Variants of a minibinder against ribosome-binding factor A

Target, ribosome-binding factor A from Pseudomonadota: MPKEYKRTQRVGEMIQRDLADIIRRDINDSSLGMITIASVDVSPDLKYAKVYISLLANKREPAEVVALLNQAAGSLRHELAQRLTIRVTPRLHFIHDGTVEYALQLSHLIDSVVPSPLADGETDADNANNPSNDKHE

Starting binder: SNYEEKQRRKTLRRLRRIERKLRRKIRYLKRKGIHSKEPKQEVSSEIVNMLEKVIQYLIKTRDKNQKFLREIKRRIKRILRIVLKLNQ

Predicted structure:
């Protein structure tokens, strides 16, 4: 059954398109890498918009990029308001959508907490011929 | 000690609950035909945050039981693989 198209969903799509263009023009800094707007979640009262961003080929910490975008949120909202035909432009809150990156970071972290050398004992499931690389320092 | 062994079993049960929660939420998204990014990200973010707390607990307690640590790593890696697949 088709669902009604909510005004918040339509506004979110408009913001996603126009805001991506505004960010490219206003925040044209190659050191930030490629900033992509993954999705926009607009509150039911249209007062707030969560803007989820993805960072491709990023040279900076995601938290730093998010902080810069949130510092510019007022200016970006002002430019967005000039392009949209709605009466009230939502306040913008930028959020890094780095779930894949975060999951990989946790995988690396657990590897560092629990190294997997075969030198310490019997193993039944991992009988690949892995050389011991343990070195005492 | 009996206290440390009880805490290890508690930690393993916590990971089992996290994995069941993830699989249940994925089944829900499939049943509802939800393919958009936000619900998948929300599920994934919740799960990885829970996993980070388990890993930080391991770091703080400095448990050296290798059998336990290997099992924990195996379970965490499996859960992360599911999260990565969900976000492909």
């Amino acid at each position: 059954m088709p669902k009604e198209y909510k005004r918040t969903q339509r506004v979110g799509e408009m913001i996603q398109r126009d805001l991506a263009d505004i960010i490219r023009r206003d925040i044209n800094d190659s050191s930030l890498g490629m900033i992509t707007i993954a999705s926009v979640d607009v509150s039911p009262d249209l007062k707030y918009a969560k803007v989820y961003i993805s960072l491709l080929a990023n040279k900076r910490e995601p938290a730093e990029v998010v902080a810069l975008l949130n510092q510019a949120a007022g200016s970006l909202r002002h430019e967005l308001a000039q392009r949209l035909t709605i009466r009230v432009t939502p306040r913008l809150h930028f959020i890094h959508d780095g779930t894949v990156e975060y999951a990989l970071q946790l995988s690396h972290l657990i590897d560092s907490v629990v190294p997997s050398p075969l030198a310490d004992g019997e193993t039944d499931a991992d009988n690949a011929n892995n050389p011991s690389n343990d070195k005492h320092e | 000690s009996n206290y440390e062994e009880k805490q290890r079993r508690k930690t393993l049960r916590r990971l089992r609950r996290i994995e069941r929660k993830l699989r249940r939420k994925i089944r829900y998204l499939k049943r509802k035909g939800i393919h958009s990014k936000e619900p998948k990200q929300e599920v994934s973010s919740e799960i990885v945050n829970m996993l980070e707390k388990v890993i930080q607990y391991l770091i703080k307690t400095r448990d050296k039981n290798q059998k336990f640590l290997r099992e924990i790593k195996r379970r965490i890696k499996r859960i992360l693989r599911i999260v990565l697949k969900l976000n492909q």

All structures here are modeled, and every binding outcome is a prediction drawn from them, not a measurement.

1. The binder swaps K37H and Q41R, both in helix 2, are together predicted to boost binding. K37 forms a salt bridge with target D97, whereas H37 hydrogen-bonds to target S39 and D97, rests against S39 and Y52, and makes a backbone hydrogen bond to D41. Binder Q41 only grazes the target, while R41 takes over the salt bridge to D97. Either swap may contribute, and the pair becomes the running best.

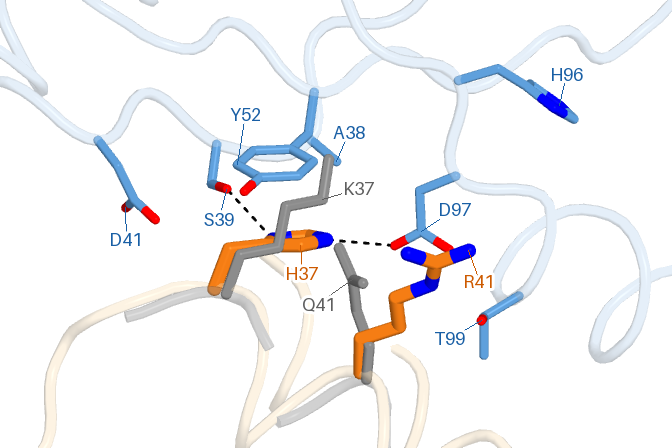
K37H and Q41R near target S39, D41, Y52 and D97, with the old binder laid onto the new pose, old side chains gray, new ones orange and target residues blue. The close-ups each come from a single predicted structure, whose polar contacts are dashed; the discussion ignores those that don't recur across predictions.

2. R75E, in helix 3, leaves predicted binding about the same. Neither side chain keeps a contact with the target, which probably explains why reversing the charge matters so little. A few contacts change elsewhere, and the swap is not kept.

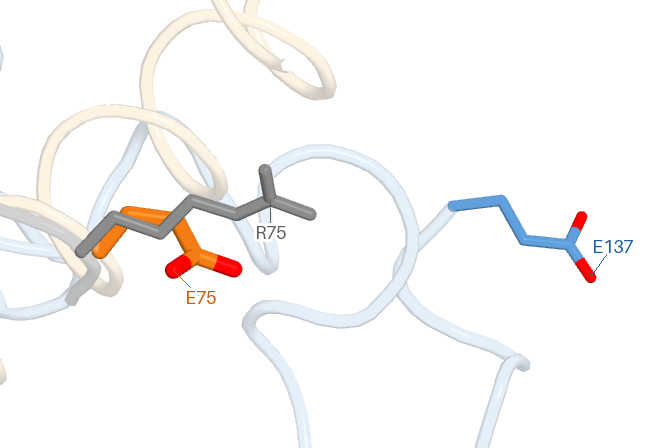
R75E, shown with target E137.

3. With I55R in helix 2 and R78P in helix 3, the variant is predicted to bind about as tightly as the running best. I55 lies against target L106, L109 and I110; in a shifted pose, R55 meets Y102 and L106. Arginine's long hydrocarbon stem may partly stand in for isoleucine. Position 78 has no lasting target contact either way. Neither swap is retained.

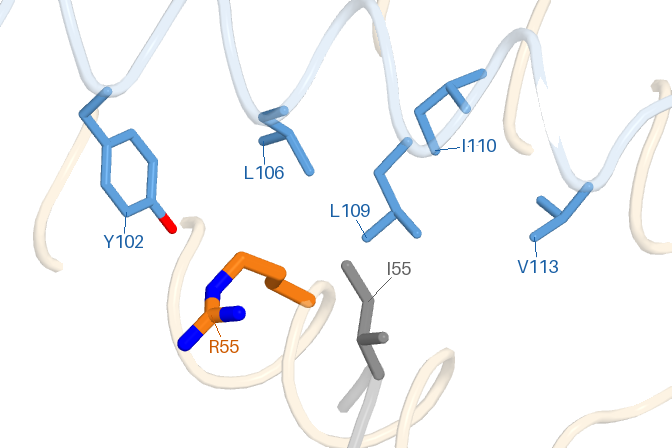
I55R beside target Y102, L106, L109 and I110.

4. H37W and L69F are predicted to diminish binding. W37 touches target A38, S39 and Y52 and keeps the backbone bond to D41, but loses histidine's hydrogen bonds to S39 and D97. In helix 3, F69 adds target V113 to leucine's contact with V114. The pose shifts, and binder K73 and K77 lose hydrogen bonds to the target. The lost polar contacts may outweigh the added packing, and both swaps are dropped.

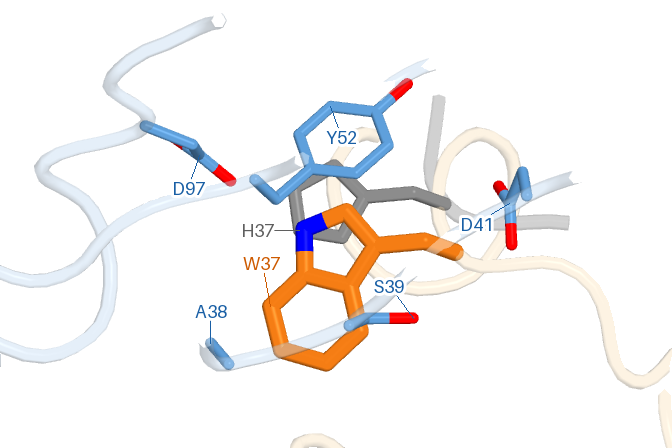
H37W among target A38, S39, D41, Y52 and D97.

5. R41F with L84F has little effect on the predicted stability of the complex. F41 gives up the salt bridge to target D97 and lies against D97 and T99. In helix 3, F84 keeps leucine's contacts with target V100 and L104 and adds A103. The salt bridge may be dispensable, or the swaps may offset each other. The running best stands.

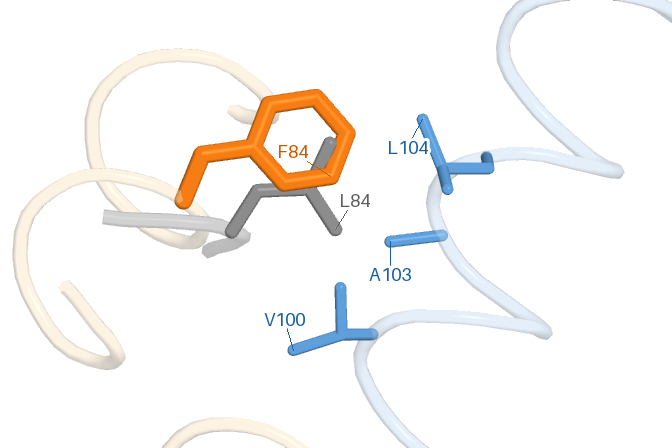
L84F next to target V100, A103 and L104.

6. The variant carrying R41Q and R70I is predicted to bind more tightly. Q41 replaces the salt bridge to target D97 with a hydrogen bond, while binder H37 gains packing against D97 and binder E38 against target Y52. Position 70, in helix 3, only skims target V114 before and after. The contacts suggest a closer fit around H37, although neither swap is tested alone. Both enter the running best.

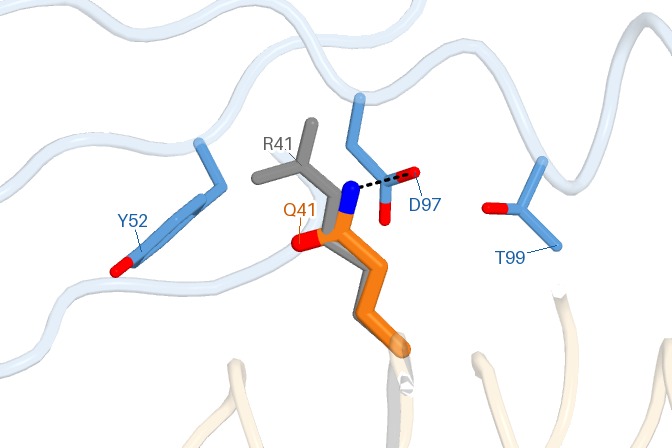
R41Q near target Y52, D97 and T99, with the old binder laid onto the new pose.

7. V48L, in helix 2, is predicted to stabilize the complex. Valine and leucine touch the same target residues, Y102, A103 and L106, so the extra carbon probably fills this nonpolar patch more fully. Elsewhere, binder N87 moves from target V100 to T99, and binder K73 and L84 lose some packing. As the only swap, V48L earns the credit and is carried forward.

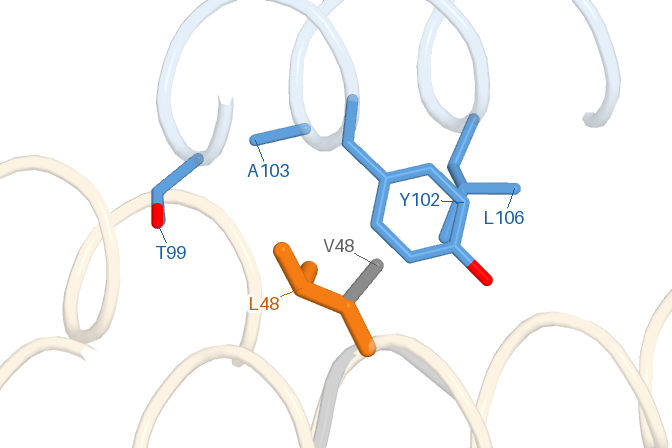
V48L against target Y102, A103 and L106, with the old binder laid onto the new pose.

8. Combining N49H and L84N makes no appreciable difference to predicted binding. In helix 2, H49 settles against target Y102, which N49 hardly reaches. N84 loses leucine's packing against target V100 and only brushes A103. A gain at one site could mask a loss at the other, and neither swap is kept.

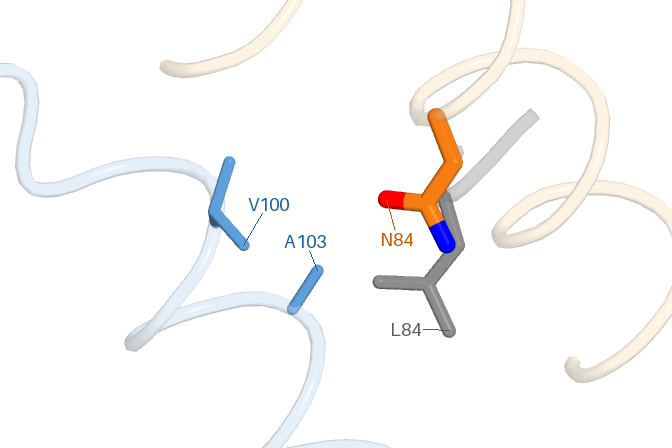
L84N beside target V100 and A103.

9. S44T, in helix 2, is predicted neither to boost nor to diminish binding. Both side chains make only glancing contact with target T99, so the added methyl group seems to find little to do. S44 stays.

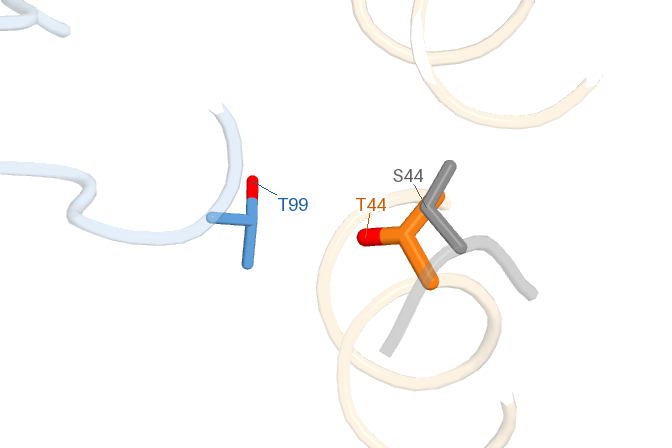
S44T near target T99.

10. After I76V, in helix 3, predicted binding is essentially unchanged. Valine is one carbon smaller but still meets target I110, apparently well enough to do isoleucine's job. The running best keeps I76.

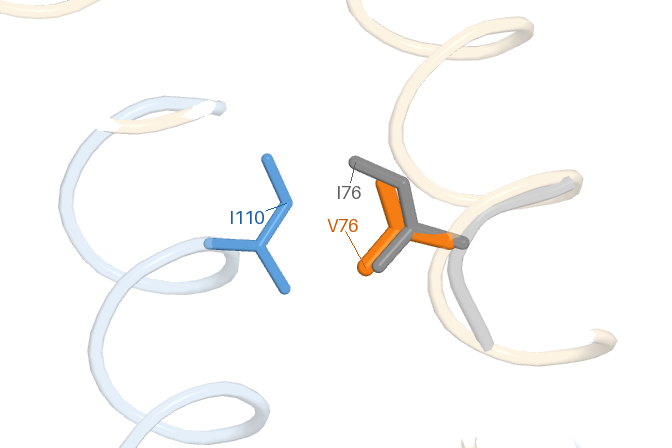
I76V against target I110.

11. S36R, in a binder loop, and I55D are predicted to destabilize the complex severely. Beforehand, S36 scarcely touches target D41, while I55 sits against target L106, L109 and I110. The variant cannot be placed reliably on the target, so its contacts are unknown. A plausible cause is aspartate's charge at a hydrophobic surface, without the long stem that arginine offers in variant 3, but S36R may contribute. Both are discarded.

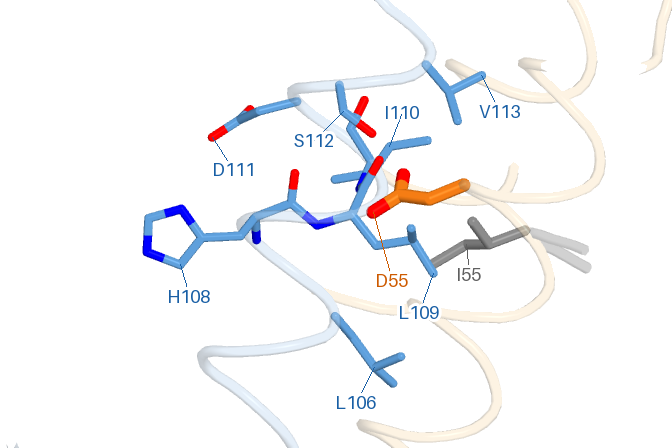
I55D near target L106, L109, I110 and V113, with the variant laid onto the earlier design's pose.

12. Q7K, in helix 1, is predicted to leave binding as it is. Neither glutamine nor lysine engages the target steadily, so the new charge presumably has no partner there. The swap is not adopted.

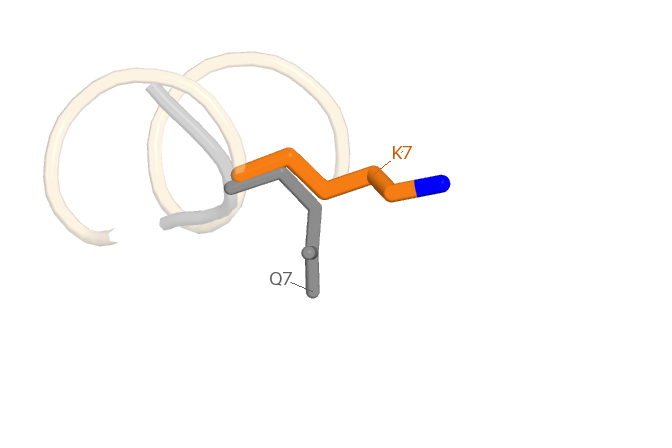
Q7K, with no target residue close enough to be drawn.

13. The L51I and L84G variant is predicted to bind much like the running best. In helix 2, I51 makes fuller contact with target L106 than L51 does, while G84 gives up target V100 and A103. As in variant 8, position 84 loses packing without a net penalty, so it is either a minor contributor or offset by the accompanying swap. Neither swap goes forward.

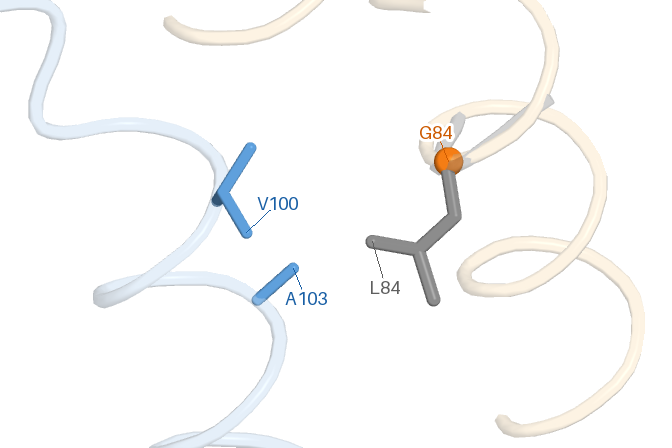
L84G, shown with target V100 and A103.

14. H35M and R75N together are predicted to diminish binding. From its loop, binder H35 both hydrogen-bonds to and leans on target Y5; M35 does neither and merely brushes target Q9. Position 75 stays out of steady contact and tolerates glutamate in variant 2, which makes the loss of the histidine the likelier cause. The running best is unchanged.

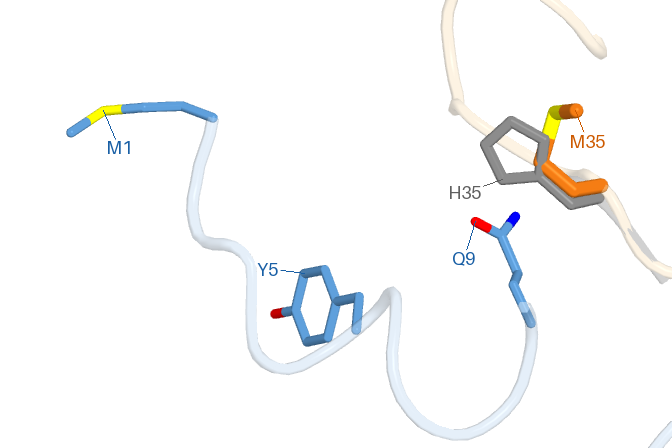
H35M near target M1, Y5 and Q9.

15. Pairing E52F with I59M, both in helix 2, leaves the complex about as stable in the prediction. Binder E52 hydrogen-bonds to target Y102 and lies against Y102 and L106, whereas F52 contacts L106 and L109. New hydrophobic contact may repay the lost bond. M59 meets target L109 and V113 just as isoleucine does. The pair is not kept.

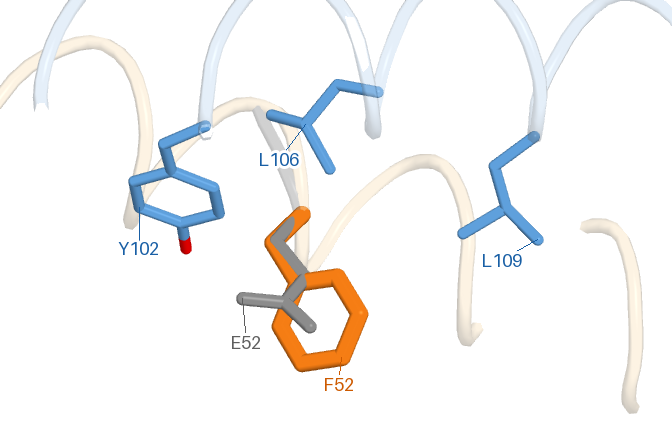
E52F beside target Y102, L106 and L109.

16. E52Y alone is also predicted to be neutral for binding. The binder's new tyrosine keeps the contact with target L106 but loses both the hydrogen bond and the packing with Y102. With variant 15, this suggests that the bond is not essential when a large side chain still covers L106. E52 remains.

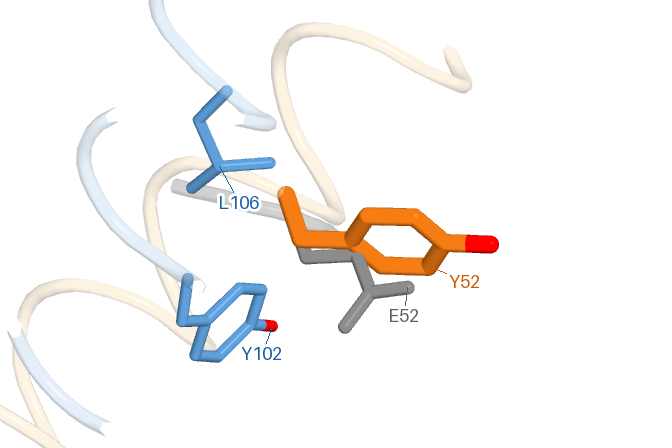
E52Y beside target Y102 and L106.

17. With H37N, the binder is predicted to bind more weakly. Asparagine preserves the hydrogen bonds to target S39 and D97, the backbone bond to D41 and the contact with Y52. It loses the ring's packing against S39 and D97, however, and binder Q41 loses its hydrogen bond to D97. Matching histidine's hydrogen bonds thus appears insufficient without its shape, and H37 stays.

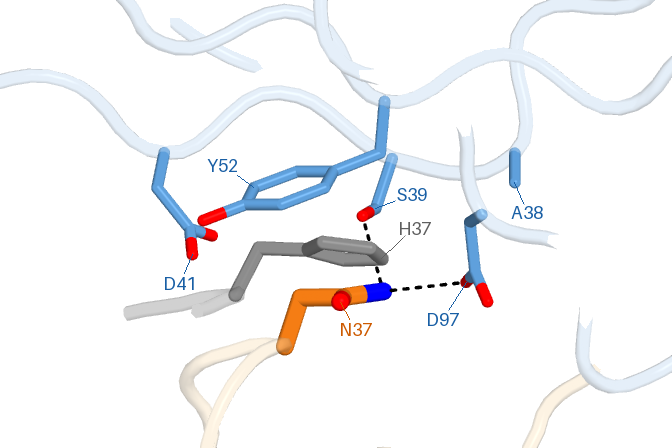
H37N among target S39, D41, Y52 and D97.

18. H37W with R74H is predicted to diminish binding sharply. W37 retains hydrogen bonds to target D41 and D97 and packing against Y52 and D97, but loses S39 altogether. Binder E38 also loses its packing against target Y52, and binder Q41 its bond to D97. Position 74, in helix 3, has no steady target contact either way, so tryptophan's bulk is the likelier cause. Both W37 variants lack the hydrogen bond to S39, though the contacts do not clearly explain the larger drop here. Neither swap is kept.

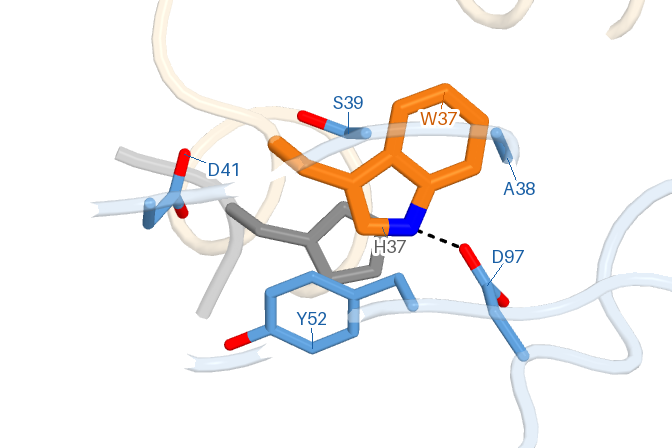
H37W, shown with target S39, D41, Y52 and D97.

The overall best is variant 7, which differs from the start by K37H, V48L and R70I and is predicted to bind far more tightly, with a confidently modeled interface.

Its sequence: SNYEEKQRRKTLRRLRRIERKLRRKIRYLKRKGIHSHEPKQEVSSEILNMLEKVIQYLIKTRDKNQKFLIEIKRRIKRILRIVLKLNQ

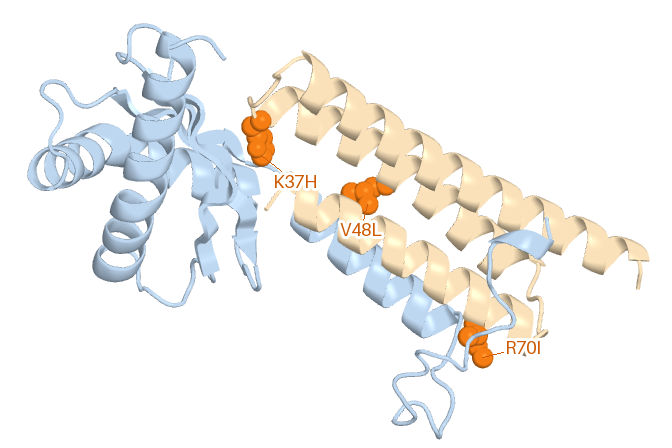
The whole final complex, with the target pale blue, the binder pale orange and the side chains that differ from the start as orange spheres.

Against this target, the predictions favor a closely fitted polar site alongside a long hydrophobic one. At the polar site, histidine is the preferred residue of those tried at binder position 37, combining hydrogen bonds and compact ring packing around target S39, D41, Y52 and D97. Binder E38 and Q41 support it with hydrogen bonds to target Y52 and D97, and binder H35 appears worth keeping against target Y5.

Along the target helix from Y102 to V113, the predictions favor nonpolar packing: leucine over valine at binder position 48, and a side chain with ample hydrocarbon at 55. Binder I59, L69, I76 and L80 extend this surface as far as target V114. Binder K73 and K77 flank it with salt bridges to target D111, although these lysines and L80 are never varied. Binder positions 44, 52, 76 and 84 accept the alternatives tried, as do noncontacting positions 7 and 75 in single swaps. The changes to avoid are asparagine or tryptophan at 37 and, on the evidence of paired swaps, methionine at 35 and aspartate at 55.